# Mutating a nanobody against a Haloferula rhodanese-like protein

The site posed a problem of mixed chemistry: greasy side chains lay among arginines, histidines and acids, and burying any of those polar groups without a partner can be costly. The target was a rhodanese-like domain-containing protein from Haloferula, possibly a single domain of it, and the binder was a nanobody. Every structure and binding effect here, however plausible, was computed rather than measured.

Target sequence: MPADKLPDPASGFELSVKDVEALAPAIASGELCLVDCREQDEWDFNRITGATLVPLSSFAEAAEQVVNANKPTIVYCHHGIRSMRAASWLRSRGLEQSWSMRGGIDAWSDQIDSAVPKY

Starting nanobody: QVQLVESGGGLVQAGGSLRLSCAASGITSSDVIMGWYRQAPGKERELVAGIESDGSFTYYADSVKGRFTISRDNAKNTVYLQMNSLKPEDTAVYYCAADEAGRFGADYWGQGTQVTVSS

The predicted pose of the binder on its target:
């Protein structure tokens, strides 16, 4: 799915896990960034293929490369609460095409890839 | 431990208003993201509104912008959702959510409060 199928950022902050699954080719090609904003110990437990860890605890410093890359960006966390903050922050820095994945990696495990363990 | 208790739900006619409250206890972090989510029958839980720990930034689902207002009273550890101009489409169980950012598995949900909007 090409990145030009992304919705208007002004229409909302969230994408469904099905939307993100459809964007897997764009994530793999580097047209779109998938960011895990959880902490290192959560990343060590599970992760979504193609994601880059950018912990929320140090997000202002760690996310500079994400802002500078200026690509459409999807952020996820455990259940989608932390990633709303992360997506909002990215937009405030000028990265307008920033979204939070609804339901986080927990929903991804349930709906997309049952091999990803839950916690 | 952490408890989130919602109140203020009920039955209301279209065009009416309700005010939801979420009282939080047991939270130990000073950096807590709080928000409201909702789940209608047969649908996934979705963001309604969120608020930063200092109240300086709020975010809303597009479907509720201009009608709903989130606010926070940190002295009472309580988050509110003022819902105006209610529509039948707003019918759902509304959940309070909190995330102690930077702590493993520290995302919490209330038991939910039913909001029913009759036409």
């Amino acid at each position: 799915m090409p990145a030009d199928k992304l919705p208007d950022p002004a229409s909302g902050f969230e994408l469904s896990v099905k939307d993100v699954e459809a964007l897997a080719p764009a994530i793999a090609s580097g047209e779109l960034c998938l960011v895990d904003c959880r902490e290192q110990d959560e990343w060590d437990f599970n992760r979504i293929t193609g994601a880059t860890l950018v912990p929320l605890s140090s997000f202002a410093e760690a996310a500079e490369q994400v802002v500078n890359a200026n690509k459409p960006t999807i952020v996820y966390c455990h259940h989608g609460i932390r990633s709303m903050r992360a997506a909002s922050w990215l937009r405030s820095r000028g990265l307008e095409q920033s979204w939070s994945m609804r339901g986080g990696i927990d929903a991804w495990s349930d709906q997309i890839d049952s091999a990803v363990p839950k916690y | 431990q952490v408890q989130l208790v919602e109140s203020g739900g009920g039955l209301v006619q279209a065009g009416g208003s309700l005010r939801l409250s979420c009282a939080a206890s047991g939270i130990t972090s000073s950096d807590v993201i709080m928000g409201w989510y909702r789940q209608a029958p047969g649908k996934e839980r979705e963001l309604v509104a969120g608020i930063e720990s200092d109240g300086s930034f709020t975010y809303y689902a597009d479907s509720v912008k201009g009608r709903f207002t989130i606010s926070r009273d940190n002295a009472k550890n309580t988050v509110y959702l003022q819902m105006n101009s209610l529509k039948p489409e707003d019918t759902a169980v509304y959940y309070c959510a909190a995330d102690e950012a930077g702590r493993f598995g520290a995302d919490y949900w209330g038991q939910g409060t039913q909001v029913t909007v009759s036409s």

Numbering runs sequentially along each chain, not by an antibody scheme. Each round mutated the parent sequence, meaning the best nanobody so far.

## Round 1

A98W with D99V: predicted binding deteriorated versus the parent sequence. In CDR3, Asp99 had formed a salt bridge with target Arg82. Valine still lay against target Ile81 and Arg82 but could not pair with the charge, while Trp98 found no lasting contact. The missing bridge was a plausible cause, though the bulky tryptophan could have contributed.

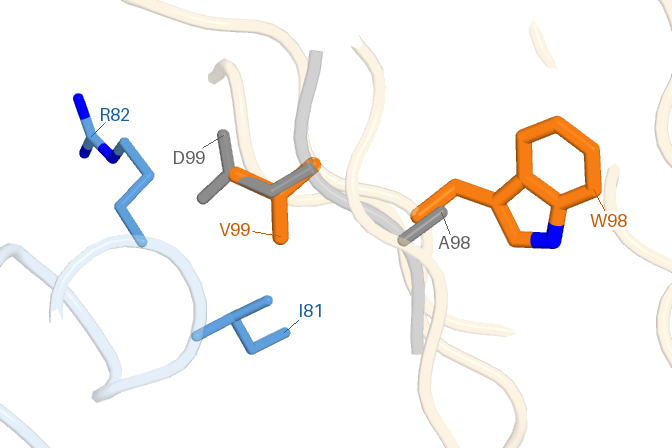
A98W and D99V near target Ile81 and Arg82, with old side chains in gray, new ones in orange and target residues in blue. The close-ups each come from a single predicted structure, whose polar contacts are dashed; a bond that most other predictions lack is treated as absent in the text.

## Round 2

E52L was predicted to make the binder less potent than the parent sequence. Leucine kept this CDR2 position against target Arg85 but gave up the glutamate's salt bridge. The binder also shifted, and its framework Glu44 parted from target Arg102. Hydrophobic contact alone seemed a poor substitute for the charge pair.

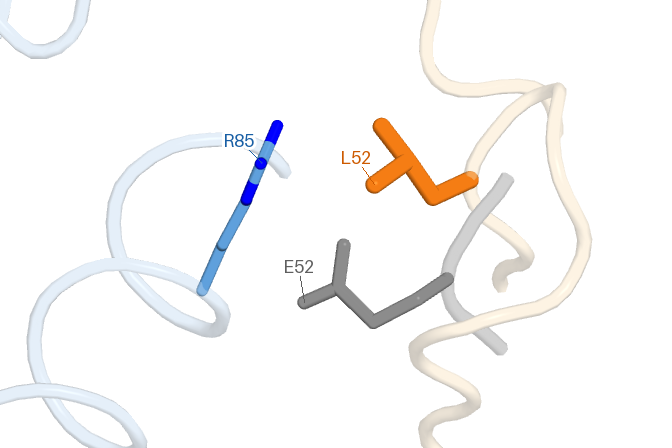
E52L beside target Arg85.

## Round 3

The computed effect of S53R with A97G was reduced target engagement. Position 53 in CDR2 made no persistent contact with either side chain, while glycine removed the CDR3 methyl group that had rested on target Ile81. Binder Asp31 also lost its salt bridge to target Arg85. Neither mutation could be blamed separately.

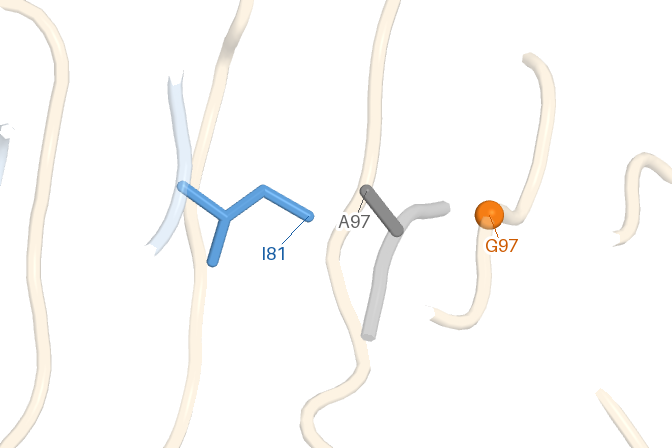
A97G beside target Ile81.

## Round 4

Compared with the parent sequence, the binder carrying A101I and A106G showed a gain in predicted affinity. In CDR3, Ala101 had only grazed target Arg82 and Arg85, whereas isoleucine settled against Leu56, Ser57 and Arg82. Position 106 stayed clear of the target. Filling that patch probably helped, although glycine's added flexibility might also have mattered. Both mutations were carried forward.

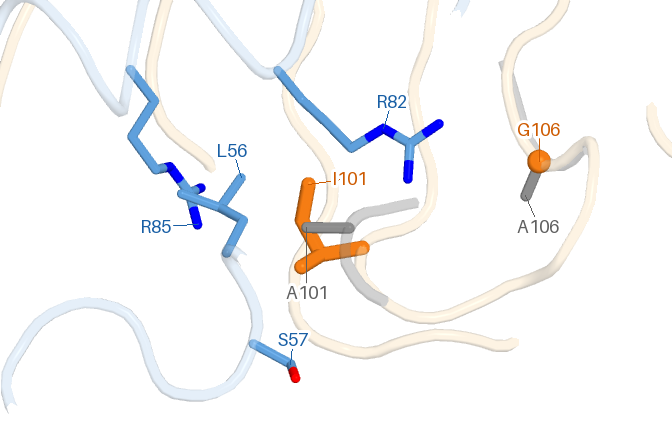
A101I and A106G with target Leu56, Ser57, Arg82 and Arg85.

## Round 5

With D107F, the binder was expected to bind far better. The CDR3 aspartate had hydrogen-bonded to target His78 and His79, and phenylalanine simply lay against His79. In the framework, Tyr37 gained a hydrogen bond to the target's His79 backbone, Glu44 traded its salt bridge with target Arg102 for a hydrogen bond to Gln111, and Leu47 reached target Ile81. The ring may have spared the cost of burying a charge while seating the framework better. This became the parent sequence.

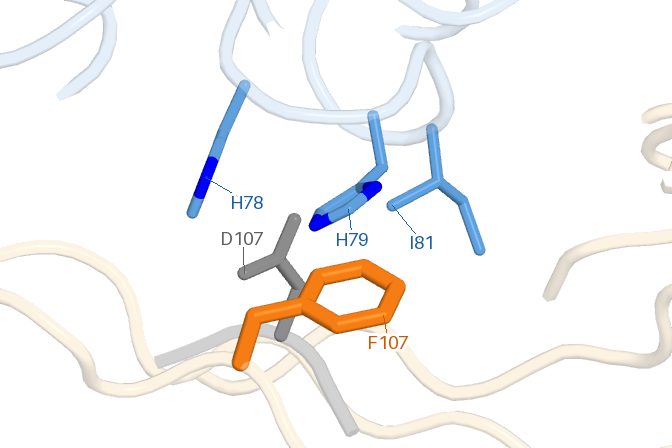
D107F with target His78, His79 and Ile81.

## Round 6

G35V with Y59R: modelled binding deteriorated sharply. Val35 in CDR1 pressed on target Ile81, which glycine had hardly reached. In CDR2, Tyr59 had covered target Met84 and Arg85, while arginine touched Phe13 and Met84 and hydrogen-bonded to Ser88. Crowding at Ile81 or added positive charge near Arg85 could have outweighed the new contacts.

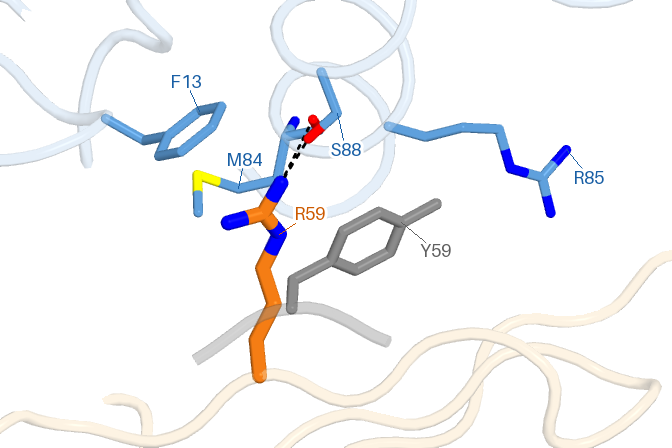
Y59R with target Phe13, Met84, Arg85 and Ser88.

## Round 7

G50K was predicted to leave the binder far less potent. The CDR2 glycine had only brushed target Ile81, and lysine extended over Ile81 and Met84. Contact increased, but the likely price was a long, charged side chain squeezed into a tight hydrophobic space.

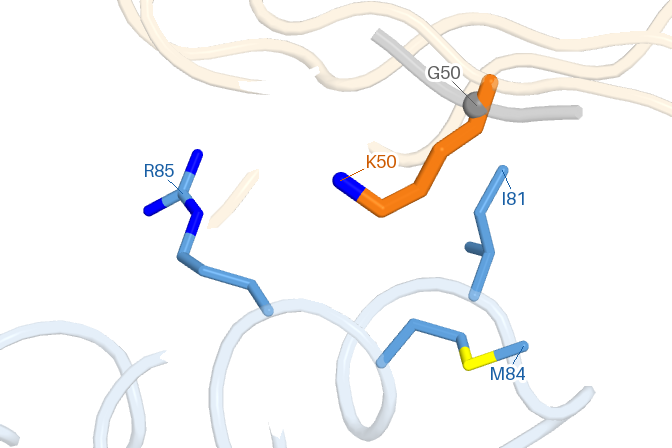
G50K with target Ile81, Met84 and Arg85.

## Round 8

The modelled effect of D99G was weaker engagement than the parent sequence achieved. Glycine gave up both the salt bridge to target Arg82 and the packing on Ile81 and Arg82. This single mutation supported a role for the CDR3 aspartate, although charge, packing and loop stiffness all changed together.

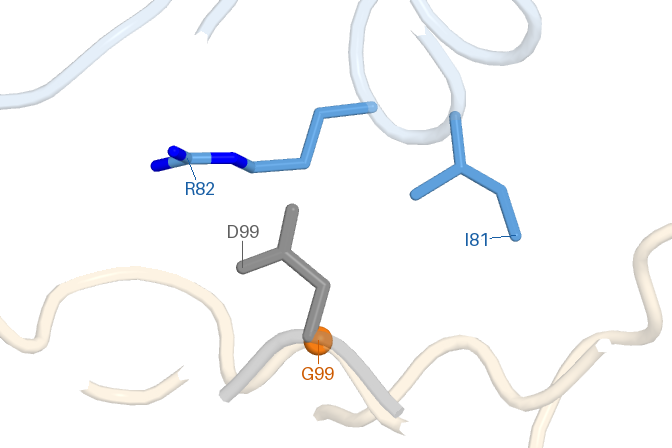
D99G near target Ile81 and Arg82.

## Round 9

The binder carrying Y59D and F107Y showed a large loss of predicted affinity. Asp59 hydrogen-bonded to target Ser88 but abandoned the tyrosine's contacts with Met84 and Arg85. Tyr107 stayed on target His79 and also touched Ile81. Binder Asp31 lost its bridge to target Arg85. Uncovering Met84 may have hurt, but the two effects could not be separated.

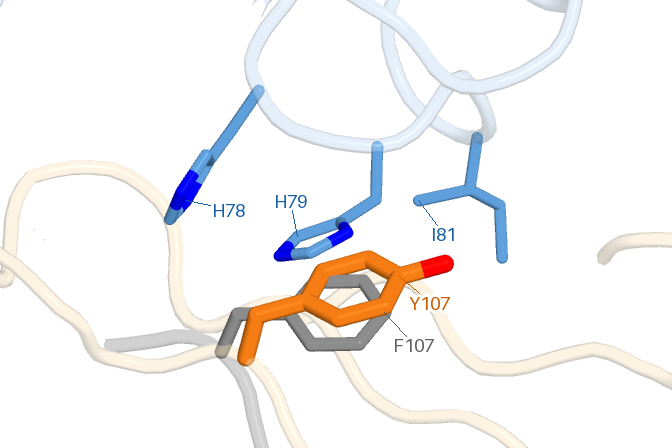
F107Y with target His78, His79 and Ile81.

## Round 10

With E52M and F107Y, the binder was expected to bind much worse. Methionine, like leucine earlier, touched target Arg85 without pairing with its charge, and binder Asp31 lost its bridge there too. Tyr107 kept the contact with target His79, but framework Trp109 slipped off it. Leaving Arg85 without its acidic partners offered one explanation.

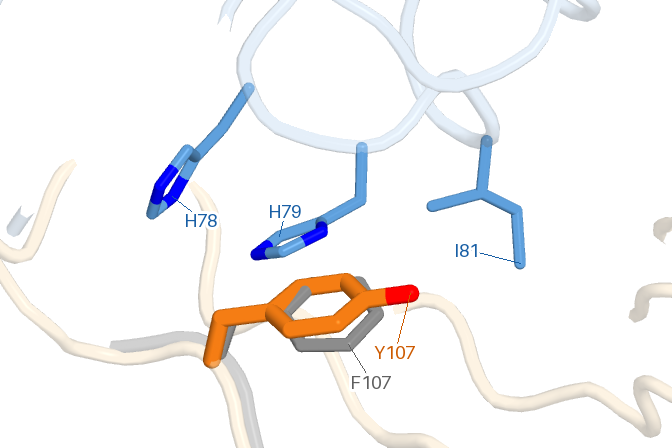
F107Y near target His78, His79 and Ile81.

## Round 11

F104M with F107Y: computed binding fell steeply. Met104 in CDR3 covered the same target residues as phenylalanine (Asp41, Glu42, Phe45 and Tyr119), and Tyr107 remained on target His79. Binder Glu44 lost its hydrogen bond to target Gln111, but the contacts otherwise explained little. Tyr107 had featured in repeated large losses, which cast suspicion on its hydroxyl, though it was never tested alone.

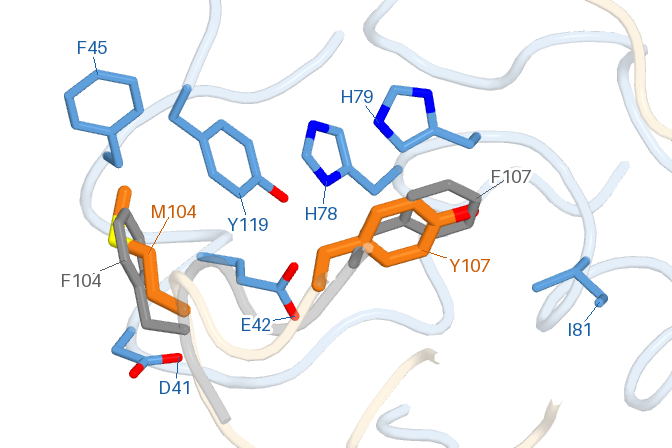
F104M and F107Y with target Asp41, Glu42, Phe45, His79 and Tyr119.

## Round 12

F107S was predicted to render the binder much less potent. Serine hydrogen-bonded to target His78 but no longer covered His79. Like the original aspartate, it fared far worse than phenylalanine, suggesting that this position benefited more from a nonpolar ring than from hydrogen bonds to the histidines.

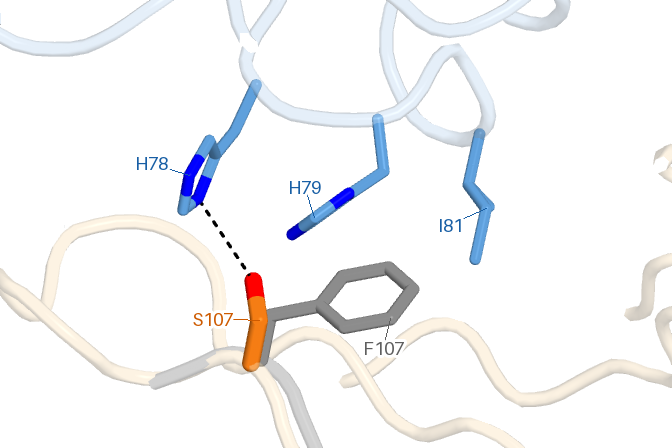
F107S with target His78, His79 and Ile81.

## Round 13

The predicted effect of E52D with I101V was improved engagement. Both side chains became a carbon shorter. Asp52 retained the salt bridge to target Arg85 without the glutamate's packing, and Val101 still met target Leu56, Ser57 and Arg82. The contacts did not explain the gain, though shorter side chains may have fitted with less strain. Both entered the parent sequence.

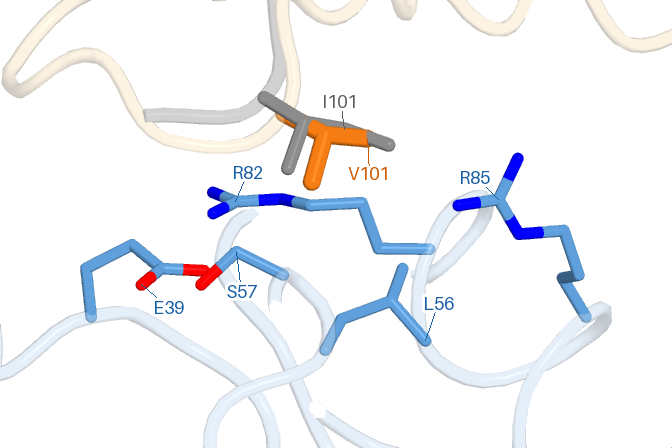
I101V with target Leu56, Ser57 and Arg82.

## Round 14

Against the new parent sequence, the binder carrying I33D lost predicted affinity. Ile33 in CDR1 had nestled among target Ile81, Arg82 and Arg85. Aspartate let go of Arg82 and formed a salt bridge with Arg85, but binder Asp52 lost its own. The mutation apparently just moved a charge pair while sacrificing hydrophobic surface.

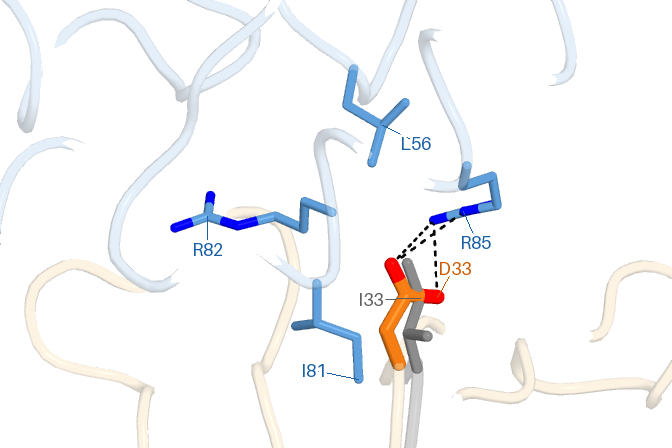
I33D with target Ile81, Arg82 and Arg85.

## Round 15

With G50Y and F104K, the binder was expected to bind far worse. Tyr50 reached target Ile81 and Met84 and hydrogen-bonded to the Arg85 backbone, while binder Leu47 came off Ile81. Lys104 formed a salt bridge with target Asp41 but left Glu42, Phe45 and Tyr119. Crowding at position 50, as suspected with lysine, or the lost aromatic contact could each have been responsible.

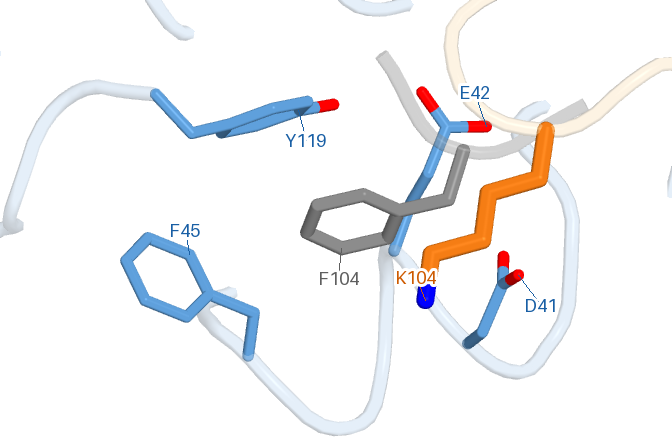
F104K with target Asp41, Glu42, Phe45 and Tyr119.

## Round 16

G102Y: predicted binding held about steady. The CDR3 glycine had skimmed target Glu39. Tyrosine lay against target Ser57, but binder Val101 lost that same contact while gaining a backbone hydrogen bond to target Arg82. The exchange looked roughly even, and the parent sequence was kept.

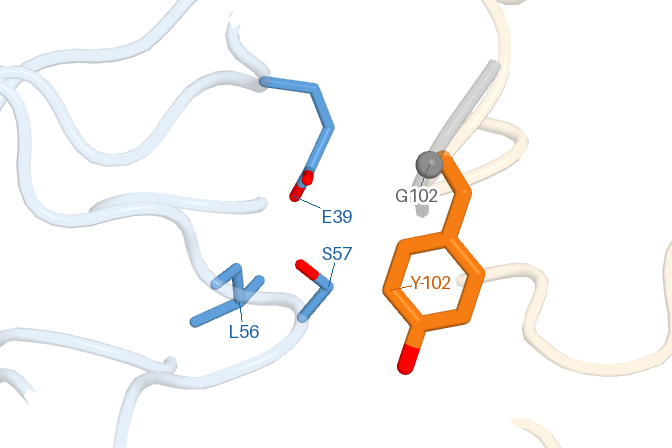
G102Y with target Glu39, Leu56 and Ser57.

## Round 17

I33R was predicted to make the binder far less potent. It replaced the isoleucine's packing on target Ile81, Arg82 and Arg85 with a positive charge close to Arg85, and binder Asp31 lost its salt bridge. Both charges had now done worse than isoleucine here, and repulsion plausibly explained the larger penalty for arginine.

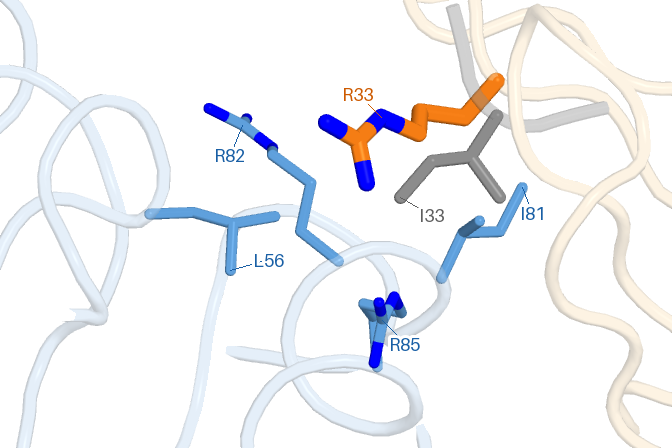
I33R with target Ile81, Arg82 and Arg85.

## Round 18

The modelled engagement of Y59W with G102S was comparable to that of the parent sequence. Tryptophan spread from target Met84 onto Ile81 and Arg85 and hydrogen-bonded to the Ile81 backbone, while Ser102 hardly reached the target. However, binder Asp31 and Ile33 lost their hold on target Arg85. Gains and losses seemed to cancel, and neither mutation was kept.

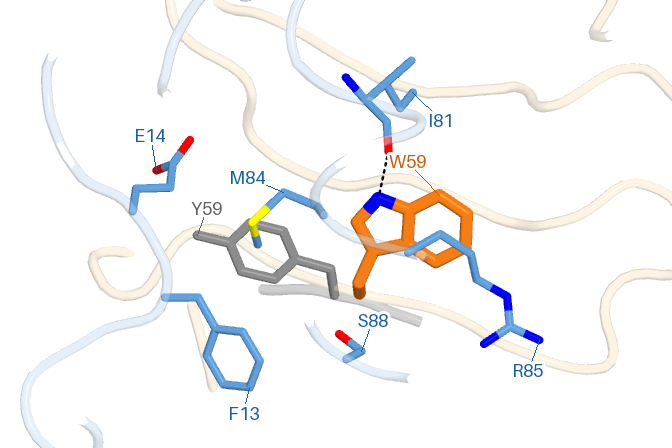
Y59W with target Ile81, Met84 and Arg85.

## Round 19

The binder carrying D99I and V101D showed a large drop in predicted affinity. Ile99 preserved the packing on target Ile81 and Arg82 but not the salt bridge, and Asp101 lost the valine's contacts with target Leu56, Ser57 and Arg82. The acidic and hydrophobic roles in CDR3 did not appear interchangeable.

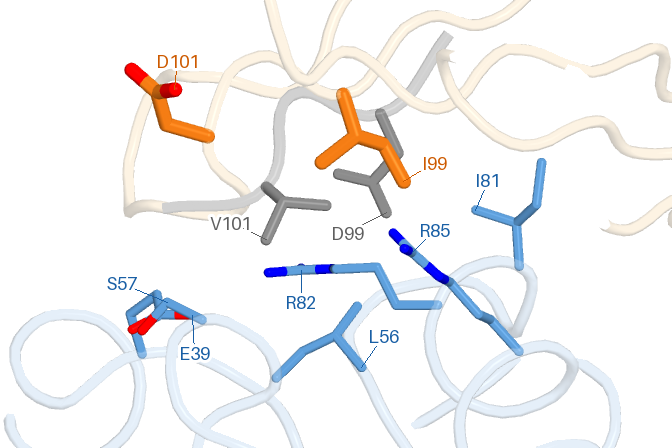
D99I and V101D with target Leu56, Ser57, Ile81 and Arg82.

## What the predictions favor at this site

The best design came from round 13 and carried E52D, A101V, A106G and D107F. It was predicted to bind far better than the starting nanobody, with a confidently modelled interface.

Final nanobody: QVQLVESGGGLVQAGGSLRLSCAASGITSSDVIMGWYRQAPGKERELVAGIDSDGSFTYYADSVKGRFTISRDNAKNTVYLQMNSLKPEDTAVYYCAADEVGRFGGFYWGQGTQVTVSS

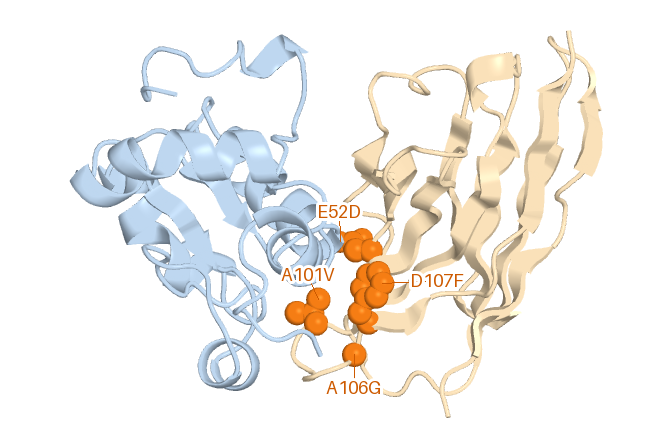
The whole final complex, with the target in pale blue, the binder in pale orange and side chains that differ from the start as orange spheres.

The predictions favored hydrophobic cover for the target helix bearing Ile81 and Met84, supplied by binder Ile33, Tyr37, Leu47, Phe57 and an aromatic residue at 59. They also favored acids placed to meet its arginines: Asp99 for Arg82, and Asp31 and Asp52 for Arg85. In CDR3, the preferred side chains were phenylalanine at 107 against target His79, whose gain was the largest, and a branched aliphatic residue at 101 against target Leu56, Ser57 and Arg82. Phe104 covered target Asp41, Glu42, Phe45 and Tyr119, though it was never varied alone. Position 102 tolerated change without evident benefit.

The predictions disfavored charge at 33, bulk at 50, small polar residues at 107 and removal of the acids at 52 or 99. Tyrosine at 107, valine at 35, aspartate at 101 and charge at 59 were also suspect, but only on evidence from paired mutations. A new hydrogen bond or salt bridge generally brought no predicted gain when it displaced a well-fitted hydrophobic side chain.